# Reshaping a minibinder for a primosomal protein N domain

The starting design is a 63-residue, three-helix minibinder that lays its second helix across a bacterial primosomal protein N C-terminal domain-containing protein. All structures and binding outcomes here are computed, not measured.

Target sequence: MIHHLFRGPNPDKLKFVAETWARRVEAKLGGVVEVRGPVPSPIEKIKDEYRYQVWYFTNSVTKVIPELAKLRDEFTWPDGVTQVLDVDPVNLV

Starting binder: SEREYRRELKRVEKEGDRRLDENGITSPKDRKSLKKEFKGMFEDLWAANGGSFSDKDLRKIFN

This is the structural model for those sequences.
Amino acid sequence: MIHHLFRGPNPDKLKFVAETWARRVEAKLGGVVEVRGPVPSPIEKIKDEYRYQVWYFTNSVTKVIPELAKLRDEFTWPDGVTQVLDVDPVNLV
Amino acid sequence: SEREYRRELKRVEKEGDRRLDENGITSPKDRKSLKKEFKGMFEDLWAANGGSFSDKDLRKIFN
């Protein structure tokens, strides 16, 4: 599975952007990936910064990662939203 | 058809503006960014459906 973290100072904007992104992934890649979230991270707020996470499940991680990264790079991220895609959780054995 | 495309795109744009307002997205730059993504989702669903768009597809973009 693949982990995607979203951080930002405005919790409503952050949630809406993460939800919009998750729907964008579903619209483009829904046939090859299962999207779960966005949900608040267990530590939702640190120093006036909120956090949401999305998880991606697929049987073909090697095929999905390039498509997901391409979509992330093409997505027009609003100001105040930082996102980090962790492409290595599958390699943790 | 092209007429159906324009009609359905206008529906997406109207719902997009409503959802941006509901979520307090007021910056012109941020609104432009997110409206581009709403249109992108419309385009992907339109193409996947072979040139059509339904109320179910509208819900996929915004719900």

The binder's Leu34 and Phe38 rest on a largely nonpolar patch around the target's Phe16 and Thr20. Nearby, binder Lys29, Asp30 and Glu37 form salt bridges with target Asp79, Lys13 and Arg24, respectively.

Each step makes replacements in the reference, the best binder so far. They are carried forward only if the variant becomes the new reference.

## Step 1

How do Asp30Lys, Ser33Leu, Leu34Tyr and Met41Asp change affinity for the target?

Result: They are predicted to lower it sharply. No reliable pose emerges, so the cause is uncertain. Plausibly, the new lysine repels target Lys13, Asp30's former partner, while tyrosine crowds the patch that held Leu34.

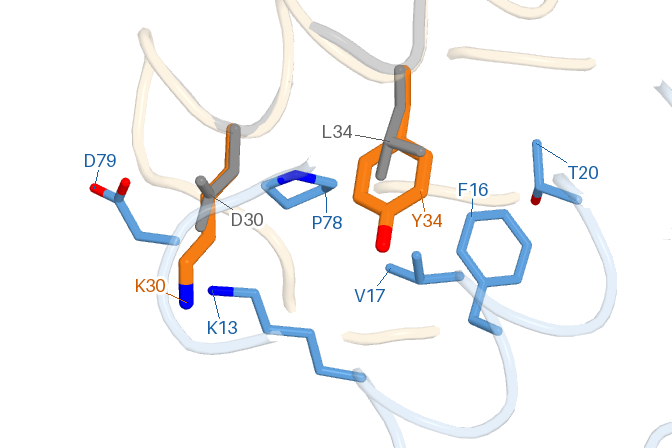
Leu34Tyr and Asp30Lys overlaid on the earlier pose near target Lys13, Phe16 and Asp79, with old side chains gray, new ones orange and target residues blue. Each close-up shows one of several predicted models, with close polar atoms joined by dashes; the text follows the consensus of the predictions, so the two can differ.

## Step 2

What do Arg19Lys, Met41Ile, Asp44Thr and Leu58Met mean for binding?

Result: Predicted binding is enhanced, and this variant becomes the reference. Binder Lys19 still touches target Phe16 but no longer puts positive charge near target Arg23, which may relieve repulsion. Binder Ile41 stays against target Arg23 and Arg24, while Thr44 trades salt bridges for packing on target Ala27 and Lys28. Binder Met58 makes no lasting contact. The credit cannot be divided among the four.

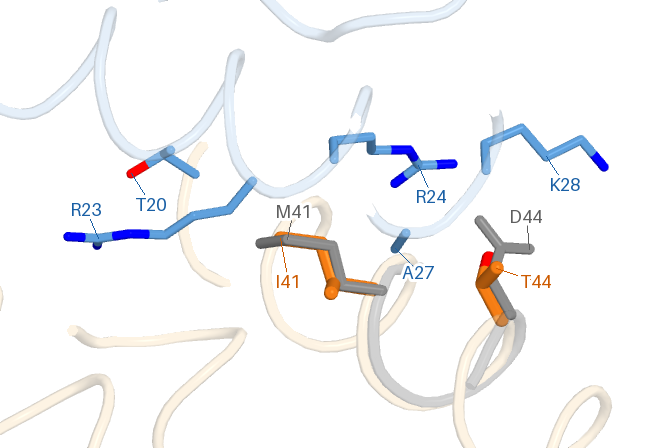
Met41Ile and Asp44Thr beside target Arg23, Arg24, Ala27 and Lys28.

## Step 3

With Ser33Thr, Phe38Val, Thr44Glu and Lys60Glu, would the binder hold on more firmly?

Result: No, the prediction is a much looser hold. Valine at binder position 38 loses target Phe16 and only grazes Thr20, which binder Leu34 also lets go. The other replacements keep or extend their contacts, making the missing aromatic ring the likeliest cause.

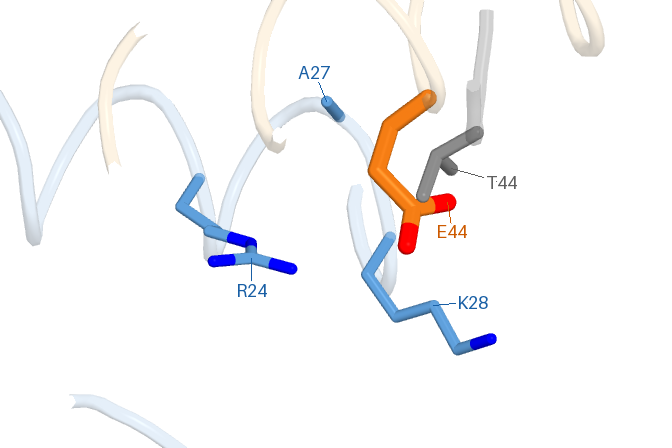
Thr44Glu beside target Arg24, Ala27 and Lys28.

## Step 4

Do Lys32Ala and Ser33Ala hurt or help binding?

Result: They help predicted binding, and both enter the reference. The contacts do not explain why: binder position 32 still has no steady partner, and Ala33 meets target Thr76 as serine did. Alanine favors helices, so it may steady the binder's second helix.

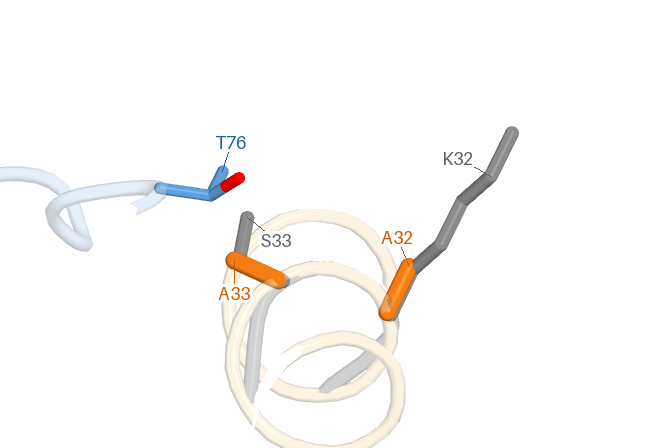
Ser33Ala and Lys32Ala with target Thr76.

## Step 5

Does binding survive Leu34Phe and Ile61Tyr intact?

Result: No, it is predicted to weaken greatly. Binder Phe34 meets the same target residues as leucine (Phe16, Val17, Thr20 and Pro78), though its rigid ring may fit them poorly. On the binder's third helix, position 61 exchanges a backbone hydrogen bond to target Arg23 for packing on Arg23, Glu26 and Ala27. Either replacement could be responsible.

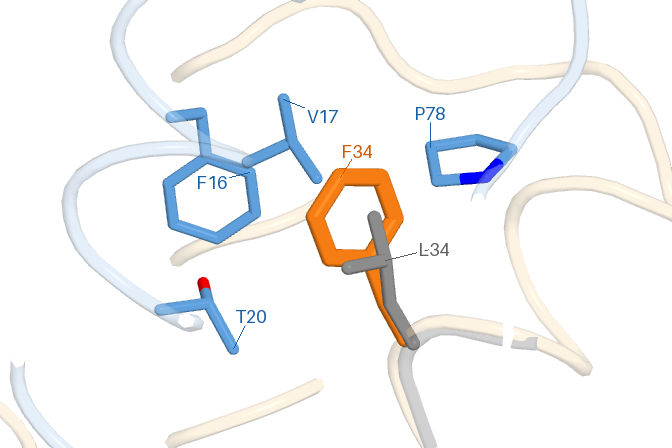
Leu34Phe among target Phe16, Val17, Thr20 and Pro78.

## Step 6

How do Lys29Met, Leu45Pro, Phe62His and Asn63Asp affect affinity?

Result: Computed affinity falls steeply. The variant cannot be placed with confidence. Methionine cannot keep Lys29's salt bridge to target Asp79, and proline may distort the binder's second helix where Leu45 touched target Ala27.

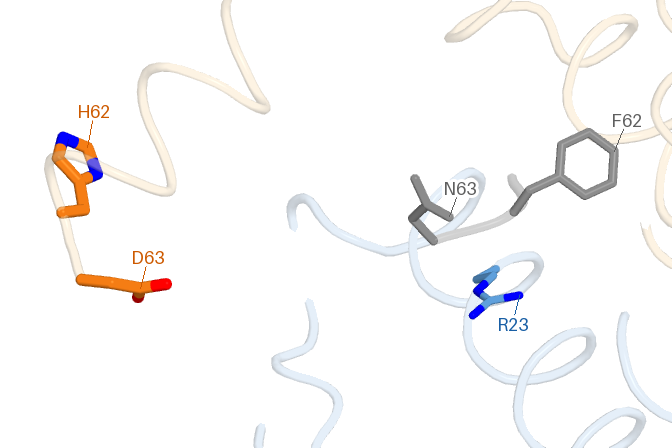
Asn63Asp and Phe62His, superimposed on the earlier pose, near target Arg23.

## Step 7

What is the consequence of Lys29Gly, Glu37Arg, Ile61Leu and Phe62Glu?

Result: Predicted binding is greatly reduced, and no dependable pose is found. Binder Glu37 had paired with target Arg24 and hydrogen-bonded to Thr76. Arginine reverses that charge, probably upsetting the network, while glycine removes the side chain that reached target Asp79.

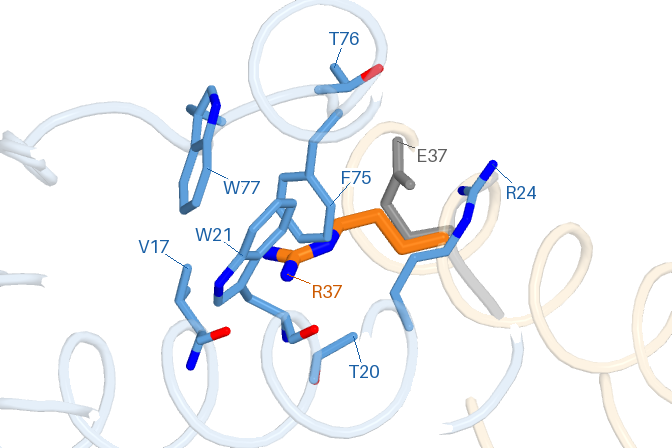
Glu37Arg, laid onto the earlier pose, near target Arg24, Phe75 and Thr76.

## Step 8

Would Ile25Leu and Phe38Tyr give a firmer grip?

Result: No, the modelled grip is far weaker. Leu25, in a binder loop, keeps target Lys13 and adds Phe16. Binder Tyr38, however, loses target Thr20, and binder Ile61 loses its backbone hydrogen bond to target Arg23. Tyrosine's hydroxyl may be hard to accommodate on this nonpolar surface.

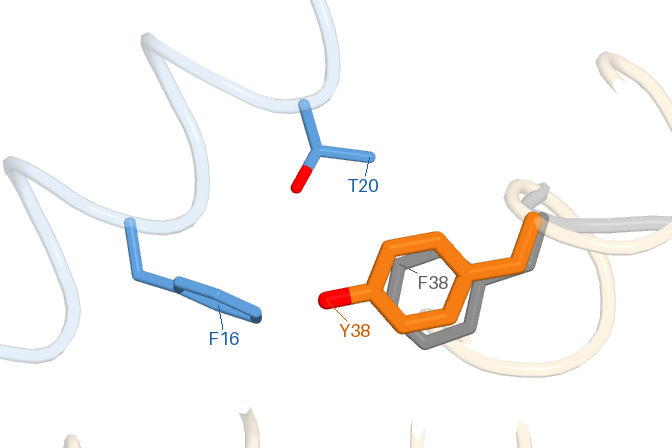
Phe38Tyr beside target Phe16 and Thr20.

## Step 9

Do Lys29His and Ile41Leu help or hurt?

Result: They hurt predicted binding. Binder His29 only brushes the target loop from Trp77 to Asp79, giving up lysine's salt bridge. Binder Leu41 retains target Arg23 and Arg24, but binder Leu45 parts from target Ala27. Both lost charge pairing and altered packing may contribute.

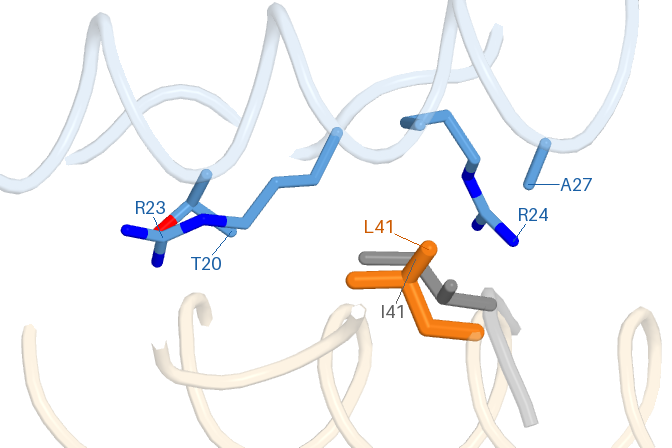
Ile41Leu beside target Thr20, Arg23, Arg24 and Ala27.

## Step 10

Does binding withstand Ile25Ser and Asn63Asp?

Result: No, a large loss is predicted. Binder Ile25 lay against target Lys13, whereas the small, polar serine only skims target Asn10. Binder residue 63 keeps its backbone hydrogen bond to target Arg23, so the lost loop packing is the more evident suspect.

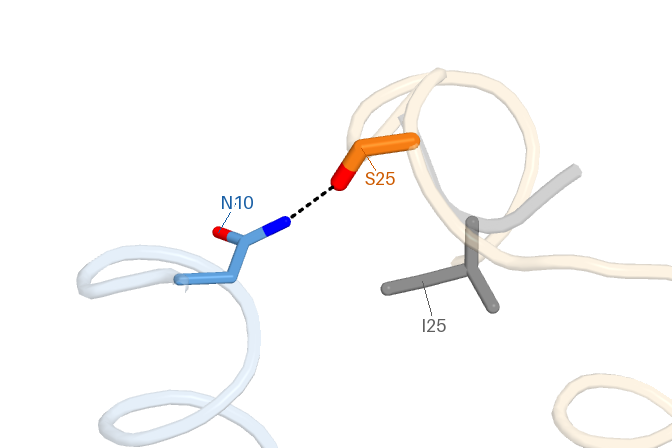
Ile25Ser near target Asn10, with the old binder laid onto the new pose.

## Step 11

How does affinity respond to Asn23Ile, Ile25Trp, Ile41Gln and Phe62Asn?

Result: It is expected to drop sharply. Without a trustworthy pose, the reasons are guesses. Tryptophan may be too bulky where Ile25 met target Lys13, and glutamine puts a polar group where Ile41 leaned on target Arg23 and Arg24.

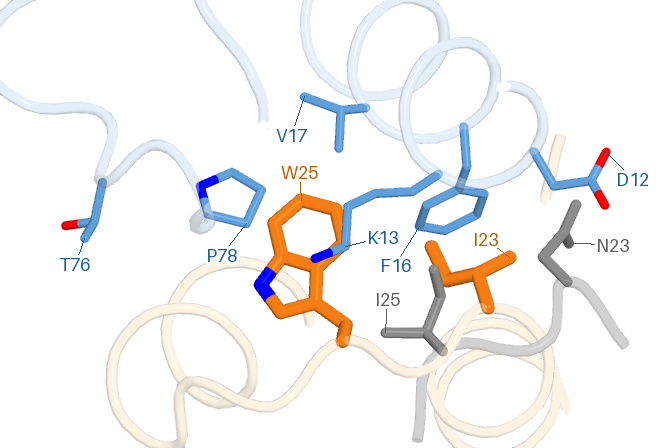
Ile25Trp and Asn23Ile with target Asp12, Lys13, Phe16 and Pro78.

## Step 12

What follows for binding from Glu8Ser and Gly40Ala?

Result: Computed binding is enhanced, and both replacements join the reference. Binder Gly40 hardly reached target Arg24, but alanine's methyl group rests against it and may also stiffen the helix. Binder position 8 has no steady contact before or after, though an indirect contribution remains possible.

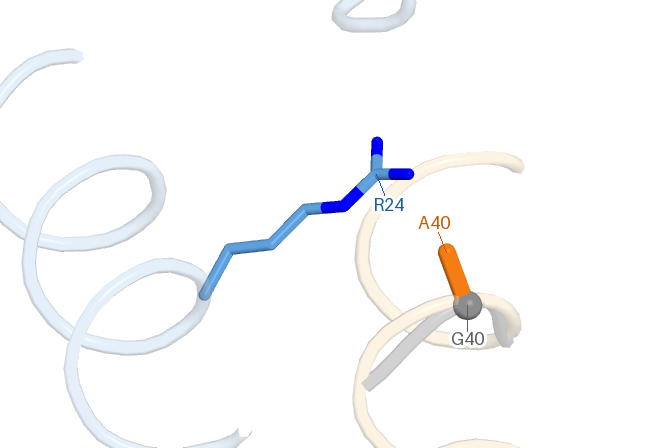
Gly40Ala beside target Arg24.

## Step 13

Would the binder hold more firmly with Lys19Pro and Ala33Gly?

Result: No, it is predicted to hold about as firmly, so the reference stays. Binder Pro19 still meets target Phe16, while Gly33 scarcely reaches target Thr76. Binder Leu20, Lys29 and Leu34 also shed some packing. The contacts do not explain this tolerance, especially as both new residues usually destabilize helices.

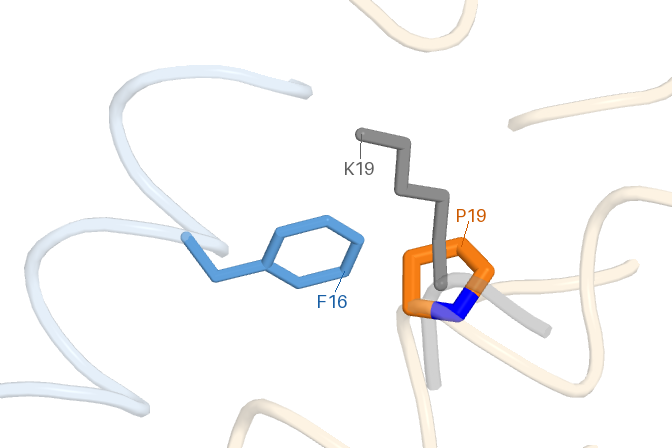
Lys19Pro beside target Phe16.

## Step 14

Is binding helped or hurt by Lys19Ile, Leu34Ala, Glu37Lys and Phe38Ser?

Result: Predicted binding is badly hurt, and the binder's placement becomes uncertain. Alanine and serine remove much of the bulk that covered target Phe16 and Thr20, and lysine reverses the charge facing target Arg24. Any of these could account for the loss.

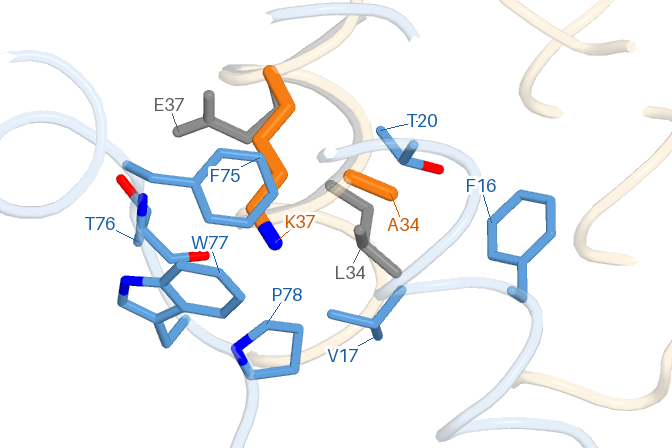
Glu37Lys and Leu34Ala, overlaid on the earlier pose, near target Phe16, Thr20 and Thr76.

## Step 15

Does binding come through Leu20Gln and Lys36Arg intact?

Result: Yes, predicted binding is about the same, and neither replacement is kept. Binder Gln20 still lies against target Phe16, and Arg36 preserves the hydrogen bond to target Thr76. Each seems able to do its predecessor's job.

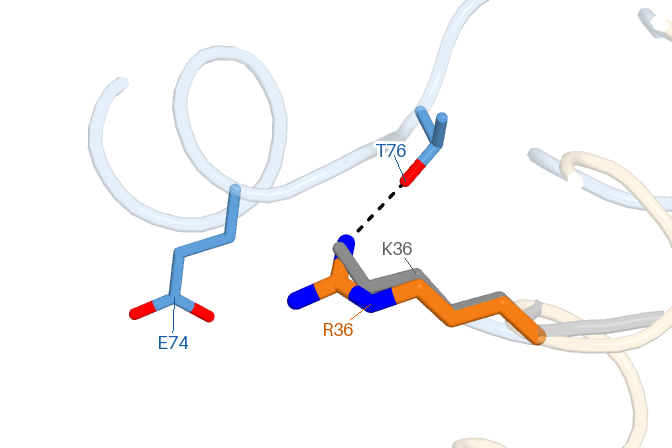
Lys36Arg beside target Glu74 and Thr76.

## Step 16

How do Glu37Gln and Thr44Asp change affinity?

Result: They lower predicted affinity. Binder Gln37 keeps target Phe75 but loses the salt bridge to Arg24 and the hydrogen bonds to Thr76. Binder Lys36 also loses its bond to that threonine. The new Asp44 pairs with target Arg24, apparently without making up the difference.

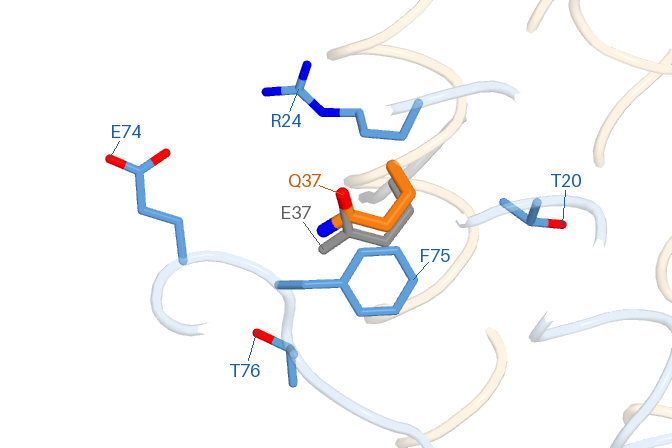
Glu37Gln among target Arg24, Phe75 and Thr76.

## Step 17

What do Leu34Met and Ile41Val do to binding?

Result: Modelled binding is much reduced. Binder Met34 keeps leucine's partners, although its flexible chain may cost more to hold in place. The shorter Val41 loses target Arg23, and binder Lys36 now sits near the like charge of target Arg24. These effects cannot be separated here.

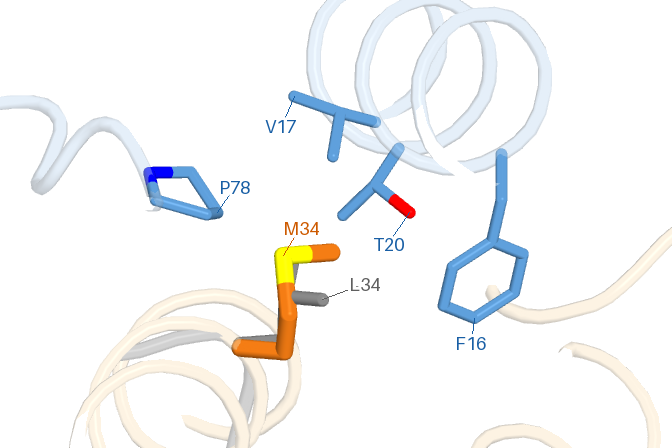
Leu34Met among target Phe16, Val17, Thr20 and Pro78.

## Step 18

Would Asn23Val and Leu34Trp tighten the binder's hold?

Result: No, the predicted hold is far weaker. Both gain contacts: Val23 with target Asn10 and Asp12, and Trp34 with target Phe75 and the Thr76 backbone. Yet the pose shifts, separating binder Leu20 from target Phe16 and binder Lys29 from target Asp79. The large ring may push the binder out of its seat.

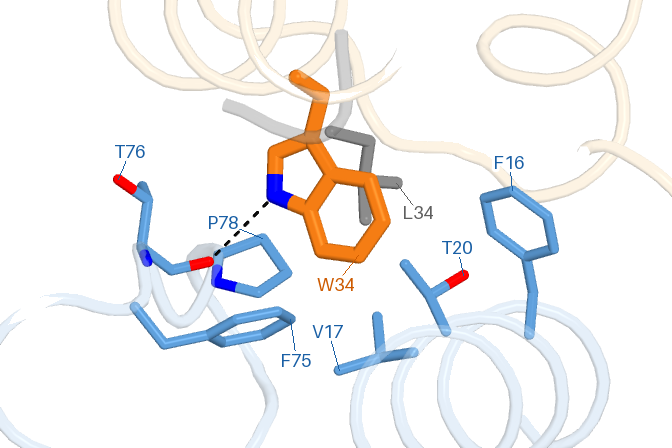
Leu34Trp among target Phe16, Val17, Thr20, Phe75, Thr76 and Pro78.

## What the target wants from a binder

The best design is the reference from step 12, predicted to bind far better than the start. It carries Glu8Ser, Arg19Lys, Lys32Ala, Ser33Ala, Gly40Ala, Met41Ile, Asp44Thr and Leu58Met.

Final binder: SEREYRRSLKRVEKEGDRKLDENGITSPKDRAALKKEFKAIFETLWAANGGSFSDKDMRKIFN

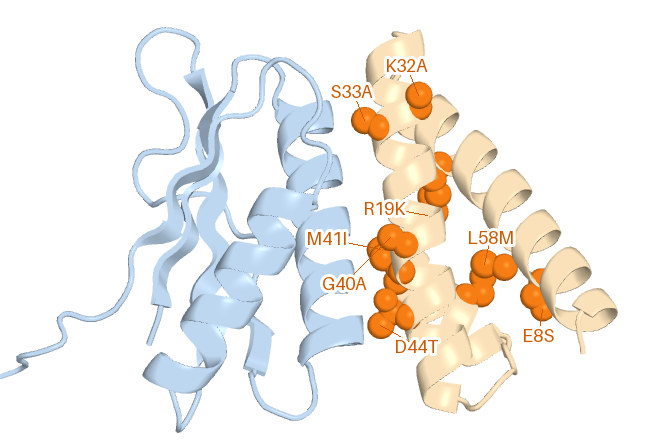
The final complex, with the target pale blue, the binder pale orange and side chains that differ from the start as orange spheres.

The predictions favor an interface carried by the binder's second helix, with Leu34 and Phe38 on the patch around target Phe16 and Thr20. Around that core, they favor binder Glu37 linking target Arg24 and Thr76, binder Lys29 pairing with target Asp79, and a nonpolar binder Ile25 against target Lys13.

Further along the helix, the preferred combination is isoleucine at binder position 41, against target Arg23 and Arg24, and neutral threonine at 44. Alanines at binder positions 32, 33 and 40 accompany predicted gains, while 19, 20 and 36 appear to tolerate some change.

Because replacements came in groups, these preferences are inferences. The predictions argue against resizing binder residues 34 or 38, removing the charge at 29 or 37, and putting polar side chains at 25 or 41. They favor a close fit that preserves the pose over bulk that merely touches more of the target.